# Antibody recognition of a PadR family transcriptional regulator

The target is a PadR family transcriptional regulator from Eubacteriales.

Target sequence: MENSSPLTEALFYILLAVRTPNHGYGIIQDINEMTGGRVVLGPGTLYGAINSMLTKGWISLYSEDKESRKKKEYLLTKIGREIFEQEVNRLNELVENAKKMAEEKEMRKC

Starting antibody Fv, numbered sequentially along each chain: VH: QVQLVQSGAEVKKPGASVKVSCKAFGYTFTSNLIHWVRQAPGQGLEWVGWINPDDGITNYAQKFQGRVTMTRDTSISTAYMELSRLRSDDTAVYYCARLNARKSGTDIWGQGTMVTVSS VL: DIQMTQSPSSVSASVGDRVTIACRASESIDDDLNWYQQRPGKAPQLLIYAASNLQSGVPSRFSGSGSGTDFTLTINSLQPEDFATYYCQQVYPLPVTFGGGTKLEIK

Modelled complex:
């Protein structure tokens, strides 16, 4: 099993925001709402990440008609979902290990 | 062993079509993009396009748009590249390569398929 | 499209030498640059990904550096097996483009 580098927080939230079809400004809005304003993406950072993920096959264009360019939507692919799930598993492991250490300290107070 | 095994060399006349196959071994075929890259004799590498084997979505270099079709058969873990209306400057070795999903690099390459277009 | 300009087009060097190969992108590509080695008659092999990360199994005498538009591949203490052609590759944005190659020859 090959563990890869962590996703950046921006990439993590973009993948989460495109689990259903979503357009660029909708992604920015959703991430802002999900994080209570803590994570704010500029359009340049967003579209840089989108283009990188399109190249890697993590997301795809949901609306493929190049003639209708006003509202491009993006959607998570199977490849992207696997990458996202691997990251969630990594984060869960970190959290669980932290909980175990706290529980071990609590048991030893007696 | 992770590998990509390509079909054998082809000799074609101008105007014909060629279909090169690329069979994946040792990994989940649908979990990585497959890129196609060609190399004319004595020349550099030229990207042809890629296919997502899971959903069949493709992206082609503009130079090949309208002449190339990339497909796959997930039941036999095989990708295909078909190039039509062949001309002599299509003579090249055609490679398939797996894009590593995390590294952004093609870490596994097929052995190459020589396609010769001559009259 | 992003053009990748590789220099020099060829280098003549001896075993034990240090060689540096340059690659310039026509626009910023951050660190989305890979390096490949191609030995005669063989398929290319990934050496460096994301500008500076060594692919598994690649000797530590290879290193990559740079970001934005200017990138270098450095080979410290050349070995006989290092005489090959080297390509840089931009992978983002599409289309994917390669440098013209640098042929490293024995002096």
């Amino acid at each position: 099993m090959e563990n890869s580098s962590p996703l950046t927080e921006a990439l993590f939230y973009i993948l989460l925001a495109v689990r259903t079809p979503n357009h660029g400004y909708g992604i920015i809005q959703d991430i802002n709402e999900m994080t209570g304003g803590r994570v704010v993406l500029g359009p340049g950072t967003l579209y840089g990440a989108i283009n990188s993920m399109l190249t890697k096959g993590w997301i795809s264009l949901y609306s493929e008609d190049k003639e209708s360019r006003k509202k491009k939507e993006y959607l998570l692919t199977k490849i992207g979902r696997e990458i996202f799930e691997q990251e969630v598993n990594r984060l869960n492991e970190l959290v669980e290990n932290a909980k175990k250490m706290a529980e071990e300290k609590e048991m030893r107070k007696c | 062993q992770v590998q990509l095994v390509q079909s054998g060399a082809e000799v074609k006349k101008p105007g014909a079509s060629v279909k090169v196959s690329c069979k994946a071994f040792g990994y989940t075929f649908t979990s990585n993009l497959i890129h196609w890259v060609r190399q004319a004799p004595g020349q550099g590498l030229e990207w042809v396009g890629w296919i997502n084997p899971d959903d069949g979505i493709t992206n082609y270099a503009q130079k090949f748009q309208g002449r190339v079709t990339m497909t796959r058969d997930t039941s036999i873990s095989t990708a295909y590249m078909e190039l039509s209306r062949l001309r002599s400057d299509d003579t090249a070795v055609y490679y398939c390569a797996r894009l590593n999903a995390r590294k952004s690099g093609t870490d596994i390459w097929g052995q190459g398929t020589m396609v010769t277009v001559s009259s | 499209d992003i053009q990748m300009t590789q220099s020099p087009s060829s280098v003549s060097a001896s075993v034990g030498d240090r060689v540096t190969i340059a690659c310039r992108a026509s626009e910023s590509i951050d660190d989305d640059l890979n390096w490949y080695q191609q030995r005669p008659g063989k398929a290319p092999q990934l050496l460096i990904y994301a500008a500076s990360n060594l692919q598994s199994g690649v000797p530590s005498r290879f290193s990559g550096s740079g970001s934005g538009t200017d990138f270098t591949l450095t080979i410290n203490s050349l070995q006989p097996e290092d005489f090959a052609t080297y390509y840089c590759q931009q992978v983002y944005p599409l289309p994917v483009t390669f440098g013209g190659g640098t042929k490293l020859e024995i002096k």

All structures and binding outcomes here are computed predictions, and none comes from an experiment.

## 1. Light p.Val91Ile/p.Tyr92Phe

With light p.Val91Ile/p.Tyr92Phe in CDR-L3, the candidate scores below the starting design, which remains the incumbent. Light Val91 only grazes target Thr55, whereas light Tyr92 hydrogen-bonds to the backbone of target Gly48 and rests against Asn51, Ser52 and Thr55 on the same helix. Phenylalanine lacks the hydroxyl for that bond, a plausible cost, but the candidate's pose is uncertain and the bulkier isoleucine may share the blame.

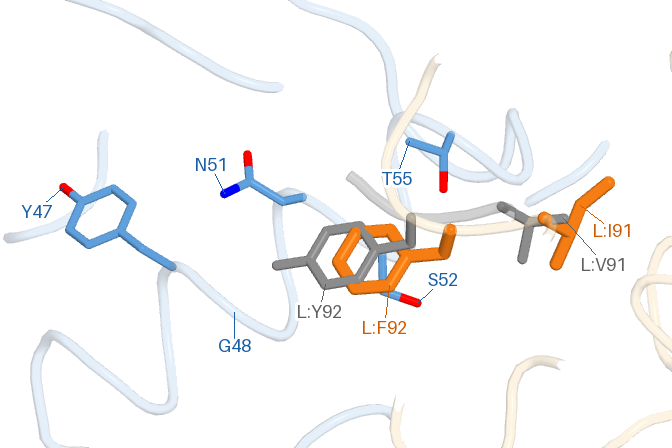
Light p.Val91Ile/p.Tyr92Phe, with old side chains in gray, new ones in orange, and target Tyr47, Gly48, Asn51, Ser52 and Thr55 in blue. Here and below, any dashes link polar atoms that lie close in one sampled model; the text counts only contacts that most of the models share.

## 2. Heavy p.Trp50Val/p.Ala101Leu

Heavy p.Trp50Val/p.Ala101Leu is predicted to diminish binding greatly. In the incumbent, Trp50 of CDR-H2 brushes target Leu54 and Thr55, and Ala101 of CDR-H3 lies just within reach of target Trp58, Ile79 and Ile83. The candidate cannot be placed reliably. Removing the indole may leave a gap, or leucine may crowd its neighbours.

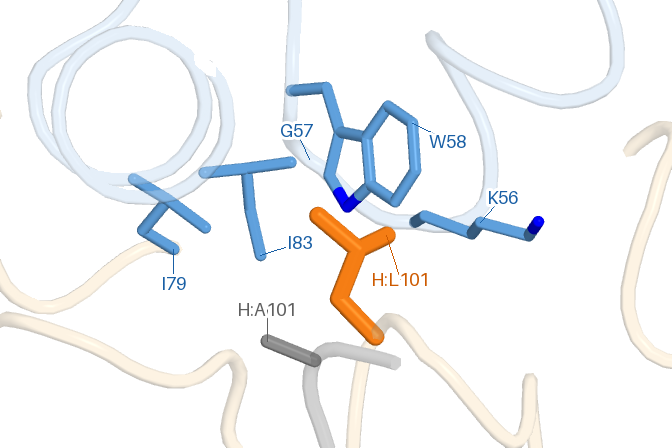
Heavy p.Ala101Leu, superimposed on the incumbent's pose, with target Lys56, Gly57, Trp58, Ile79 and Ile83.

## 3. Heavy p.Asp54Tyr

The modelled interface deteriorates sharply with heavy p.Asp54Tyr. This CDR-H2 aspartate lies against target Lys78, putting a negative charge near a positive one. Tyrosine is neutral and much larger, and no dependable pose emerges. Either lost attraction or added bulk could be responsible.

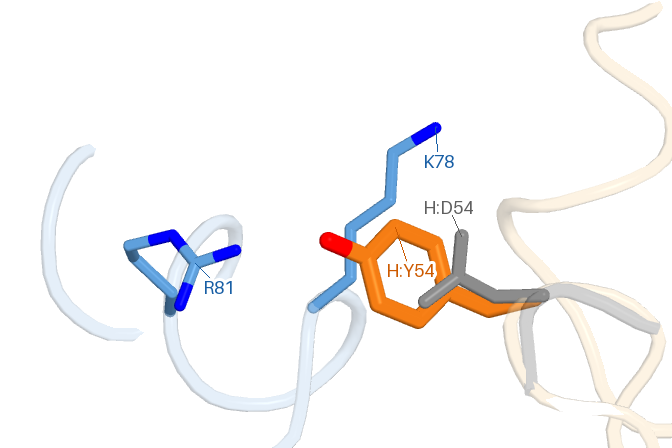
Heavy p.Asp54Tyr, laid over the incumbent's pose, beside target Lys78 and Arg81.

## 4. Heavy p.Ala101Trp/light p.Tyr92Leu

Combining heavy p.Ala101Trp/light p.Tyr92Leu gives a candidate that scores far below the incumbent. A large indole replaces the CDR-H3 methyl group near target Trp58, Ile79 and Ile83, while CDR-L3 loses the hydroxyl that reaches target Gly48. The binding mode is unresolved, and the two effects cannot be separated.

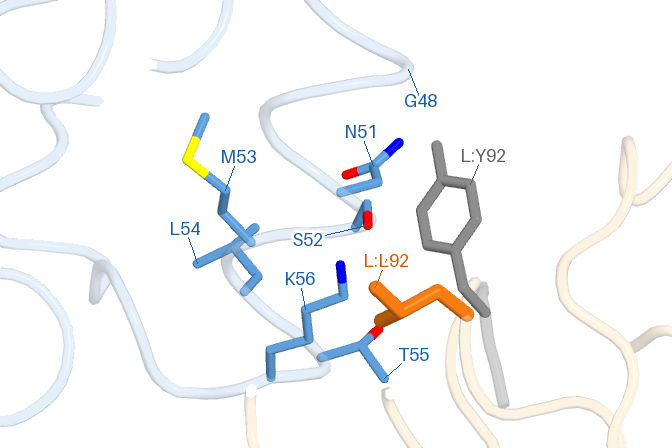
Light p.Tyr92Leu, overlaid on the incumbent's pose, with target Gly48 and Asn51 through Lys56.

## 5. Heavy p.Leu33Phe

In CDR-H1, heavy p.Leu33Phe is predicted to diminish binding severely. The leucine nestles against target Lys56, Gly57 and Ile79, but with phenylalanine the antibody finds no convincing position. Since both side chains are hydrophobic, shape is the likely difficulty: a broad, rigid ring may not fit where a branched chain does.

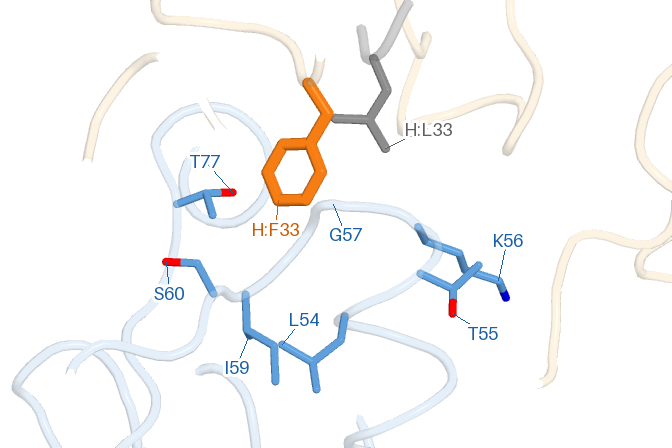
Heavy p.Leu33Phe among target Leu54, Thr55, Lys56, Gly57, Ile59, Ser60 and Thr77.

## 6. Heavy p.Asp54Ala

The candidate bearing heavy p.Asp54Ala scores far below the incumbent. Alanine removes the CDR-H2 carboxylate next to target Lys78, and the pose becomes unreliable. A small replacement fares badly just as the large tyrosine does, which suggests that the aspartate's own charge or polar geometry matters.

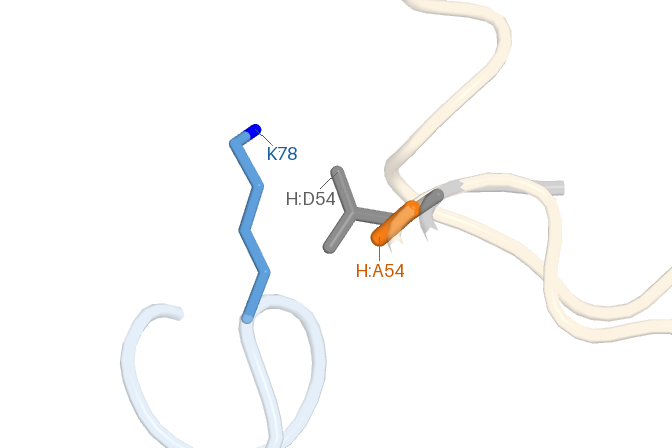
Heavy p.Asp54Ala next to target Lys78.

## 7. Heavy p.Ile57Asp/p.Ser104Gly

With heavy p.Ile57Asp/p.Ser104Gly, the modelled interface improves. Before and after, position 57 in CDR-H2 skims Ser60 on a target strand, and position 104 in CDR-H3 has only marginal contact with target Lys56, so the contacts do not explain the gain. Aspartate may suit a polar edge, or glycine may relax its loop. Both substitutions are carried forward in the new incumbent.

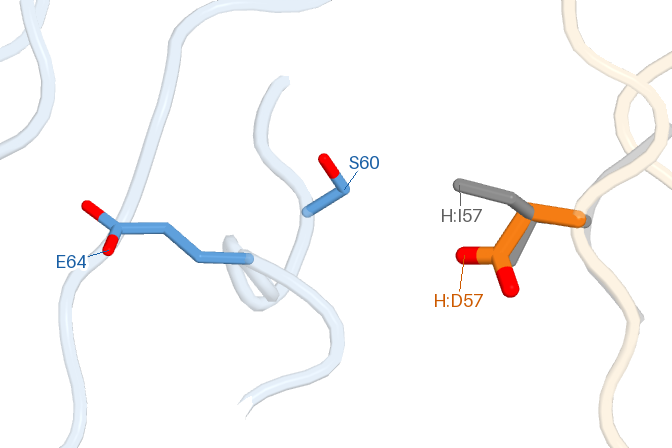
Heavy p.Ile57Asp with target Ser60 and Glu64.

## 8. Heavy p.Asn32Tyr

Heavy p.Asn32Tyr scores far below the new incumbent. The CDR-H1 asparagine makes only glancing contact with target Ile79, yet its replacement leaves no trustworthy pose. The ring may be too large here, or the asparagine may help shape the loop between two contact residues, heavy Ser31 and Leu33.

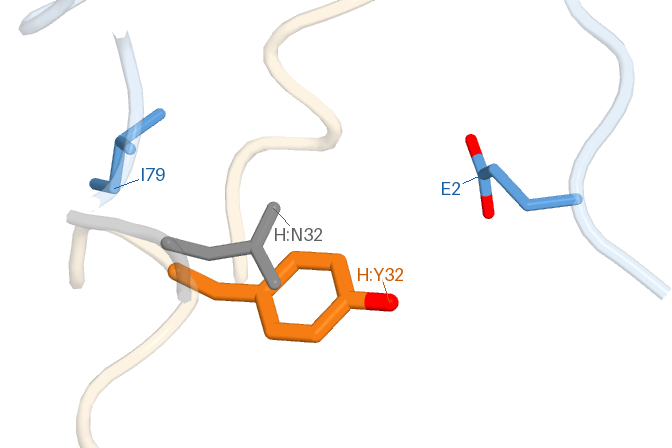
Heavy p.Asn32Tyr with target Glu2 and Ile79.

## 9. Heavy p.Ala101Ser

The substitution heavy p.Ala101Ser is predicted to diminish binding. In the incumbent, this CDR-H3 residue hydrogen-bonds through its backbone to target Trp58. Serine keeps the bond and also presses against target Ile83. The added contact need not be favorable, since a hydroxyl among nonpolar side chains may shed water without compensation.

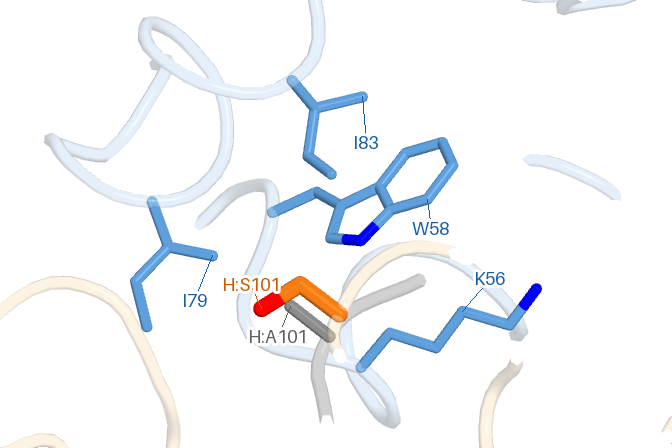
Heavy p.Ala101Ser amid target Lys56, Trp58, Ile79 and Ile83.

## 10. Heavy p.Asp54Ala

When heavy p.Asp54Ala recurs, now alongside heavy Asp57 and Gly104, the modelled interface again deteriorates greatly. Heavy Asp54 still leans on target Lys78 in the incumbent, and the alanine candidate has no settled pose. The extra aspartate in CDR-H2 apparently cannot stand in for it.

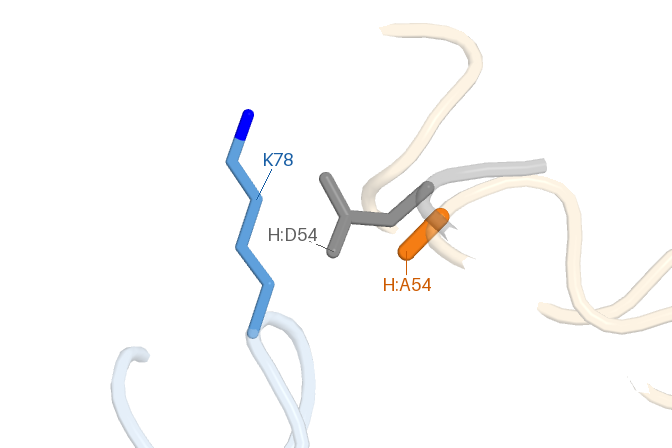
Heavy p.Asp54Ala and target Lys78.

## 11. Heavy p.Trp50Thr

On its own, heavy p.Trp50Thr scores below the incumbent. Tryptophan lightly touches target Leu54 and Thr55, whereas the shorter threonine keeps no lasting contact. A new hydrogen bond from heavy Arg102 to target Gln86 does not make up the difference. As with valine in candidate 2, a small side chain may leave useful space unfilled.

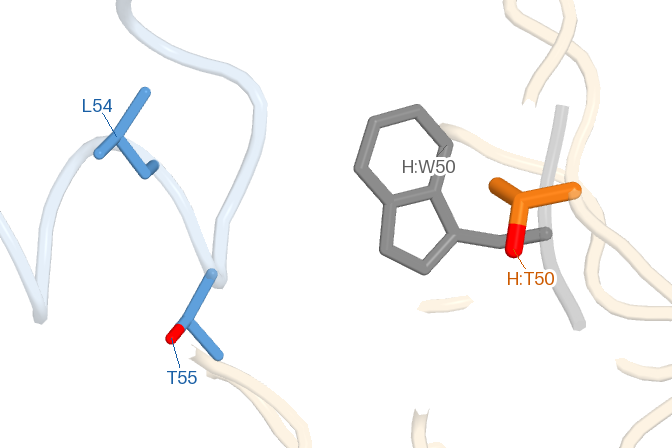
Heavy p.Trp50Thr with target Leu54 and Thr55.

## 12. Light p.Val91Leu/p.Leu94Pro

The CDR-L3 pair light p.Val91Leu/p.Leu94Pro is predicted to diminish binding. Light Leu91 meets target Thr55 more fully than valine does, but light Pro94 gives up leucine's slight contact with the same residue. Heavy Arg102 again gains a bond to target Gln86. Proline restricts the backbone and lacks an amide hydrogen, which could disturb the loop, although neither substitution is tested alone.

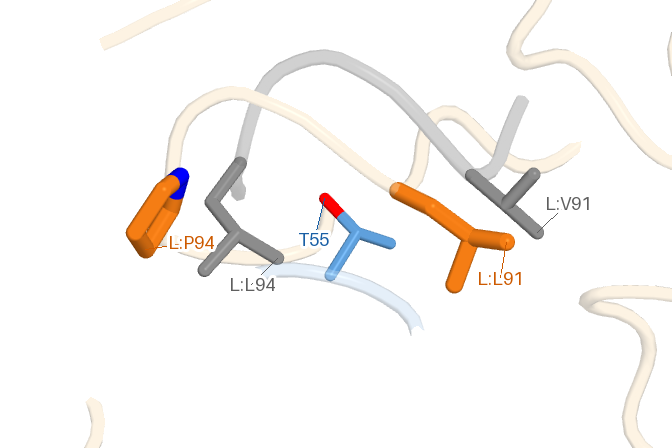
Light p.Val91Leu/p.Leu94Pro around target Thr55.

## 13. Heavy p.Leu99Asp/light p.Tyr92Asn

Under heavy p.Leu99Asp/light p.Tyr92Asn, the modelled interface deteriorates severely. In the incumbent, Leu99 of CDR-H3 lies against target Lys56, and light Tyr92 both touches and hydrogen-bonds to target Asn51. The candidate yields no credible pose. Aspartate might seem a natural partner for lysine, but lysine's hydrocarbon stem may prefer leucine; the lost tyrosine ring could also contribute.

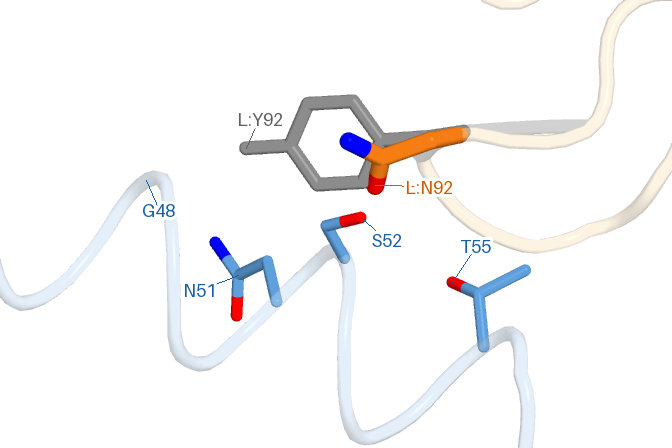
Light p.Tyr92Asn, placed on the incumbent's pose, with target Gly48, Asn51, Ser52 and Thr55.

## 14. Light p.Pro93Met

Light p.Pro93Met is predicted to boost binding greatly. The CDR-L3 proline has no persistent target contact, whereas methionine settles against target Asn51 and hydrogen-bonds through its backbone to target Thr55. Replacing proline frees an amide hydrogen and adds a flexible side chain, and either may help the loop fit the helix.

Elsewhere, heavy Trp50 gains a hydrogen bond to the backbone of target Thr55. Heavy Arg102 gains one to the backbone of target Pro6 and trades contact with target Ile83 for Leu7. This candidate becomes the incumbent.

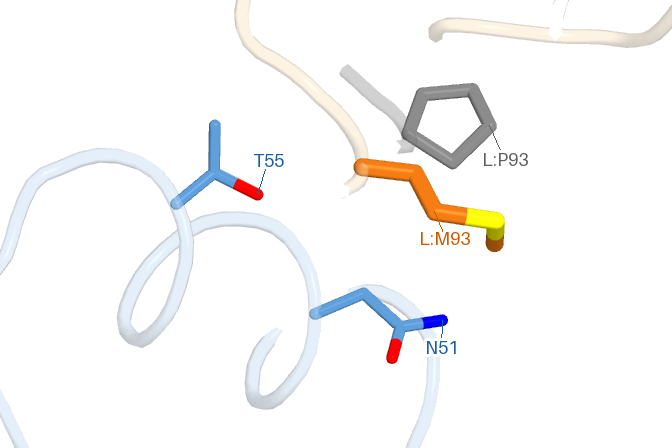
Light p.Pro93Met with target Asn51 and Thr55.

## 15. Light p.Ser56Arg/p.Tyr92Ser

The candidate with light p.Ser56Arg/p.Tyr92Ser scores about level with the incumbent and is not retained. In CDR-L2, arginine loses serine's faint contact with target Glu2. Light Ser92 keeps the backbone-to-backbone bond with target Ser52 but drops tyrosine's contact with target Gly48 and its backbone bond to Thr55. Heavy Arg102 shifts from target Trp58 to Ile83, and heavy Asp107 comes near the like-charged target Glu2. The tyrosine ring thus seems dispensable with light Met93 present, though offsetting effects are possible.

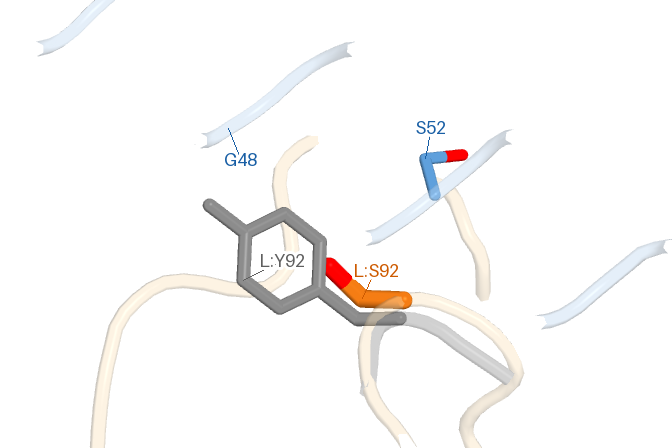
Light p.Tyr92Ser with target Gly48 and Ser52.

## 16. Heavy p.Ser31Asn

Heavy p.Ser31Asn leaves predicted binding essentially unchanged, and the incumbent stays. The CDR-H1 serine hydrogen-bonds to target Glu82, while asparagine merely brushes target Lys78, Ile79 and Glu82. That bond may be worth little, perhaps because water can replace it.

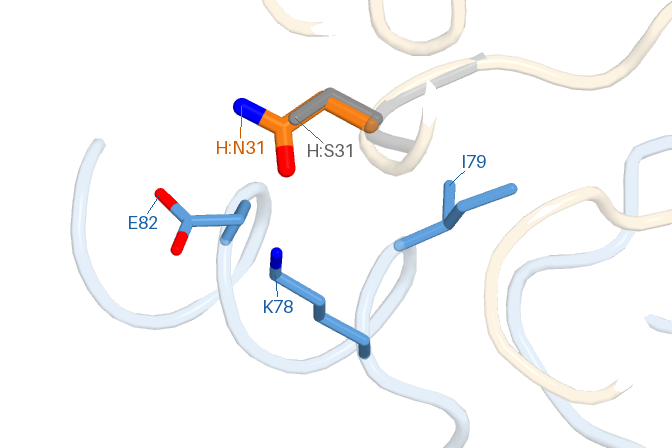
Heavy p.Ser31Asn with target Lys78, Ile79 and Glu82.

## The resulting design

Candidate 14 is the best overall and scores far above the start. It carries heavy p.Ile57Asp/p.Ser104Gly and light p.Pro93Met, and its interface is predicted with confidence.

Final sequence: VH: QVQLVQSGAEVKKPGASVKVSCKAFGYTFTSNLIHWVRQAPGQGLEWVGWINPDDGDTNYAQKFQGRVTMTRDTSISTAYMELSRLRSDDTAVYYCARLNARKGGTDIWGQGTMVTVSS VL: DIQMTQSPSSVSASVGDRVTIACRASESIDDDLNWYQQRPGKAPQLLIYAASNLQSGVPSRFSGSGSGTDFTLTINSLQPEDFATYYCQQVYMLPVTFGGGTKLEIK

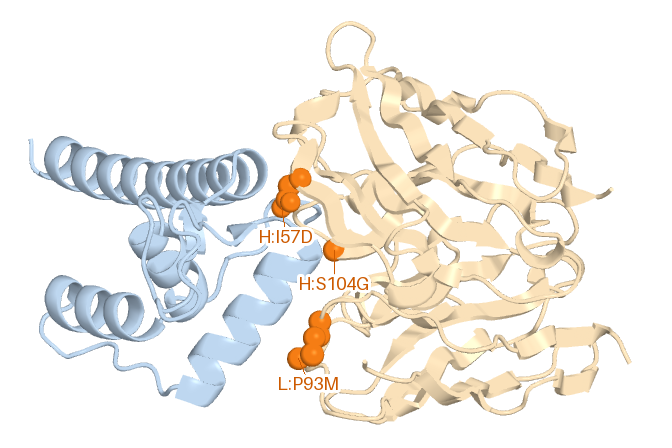
The final complex, with the target in pale blue, the antibody in pale orange and side chains that differ from the start as orange spheres.

## What the target asks of a binder

The predictions favor close engagement of the target helix from Gly48 to Lys56. Light Tyr92, Met93 and Leu94 all hydrogen-bond through their backbones to target Thr55, whose own backbone bonds to heavy Trp50. Methionine is preferred to proline at light 93, and tryptophan to a small residue at heavy 50. Target Lys56 receives aliphatic contact from heavy Leu33 and Leu99 and a salt bridge from light Asp32, which also bonds to target Ser52.

Along target Lys78 to Ile83, the predictions favor aspartate at heavy 54 and a small nonpolar residue at heavy 101. Heavy Thr30 and Ser31 add hydrogen bonds, though the latter tolerates asparagine. Heavy Arg102 holds the target's N-terminal backbone, and heavy Lys103 pairs with target Glu2; neither is varied. Heavy Asp57 and Gly104 are favored as a pair.

The clearest changes to avoid are removing the acid at heavy 54, placing aromatic rings at heavy 32 or 33, shrinking heavy 50 and adding a hydroxyl at heavy 101. Bulk at heavy 101, an acid at heavy 99 and proline at light 94 also look unfavorable, but only on the evidence of paired substitutions.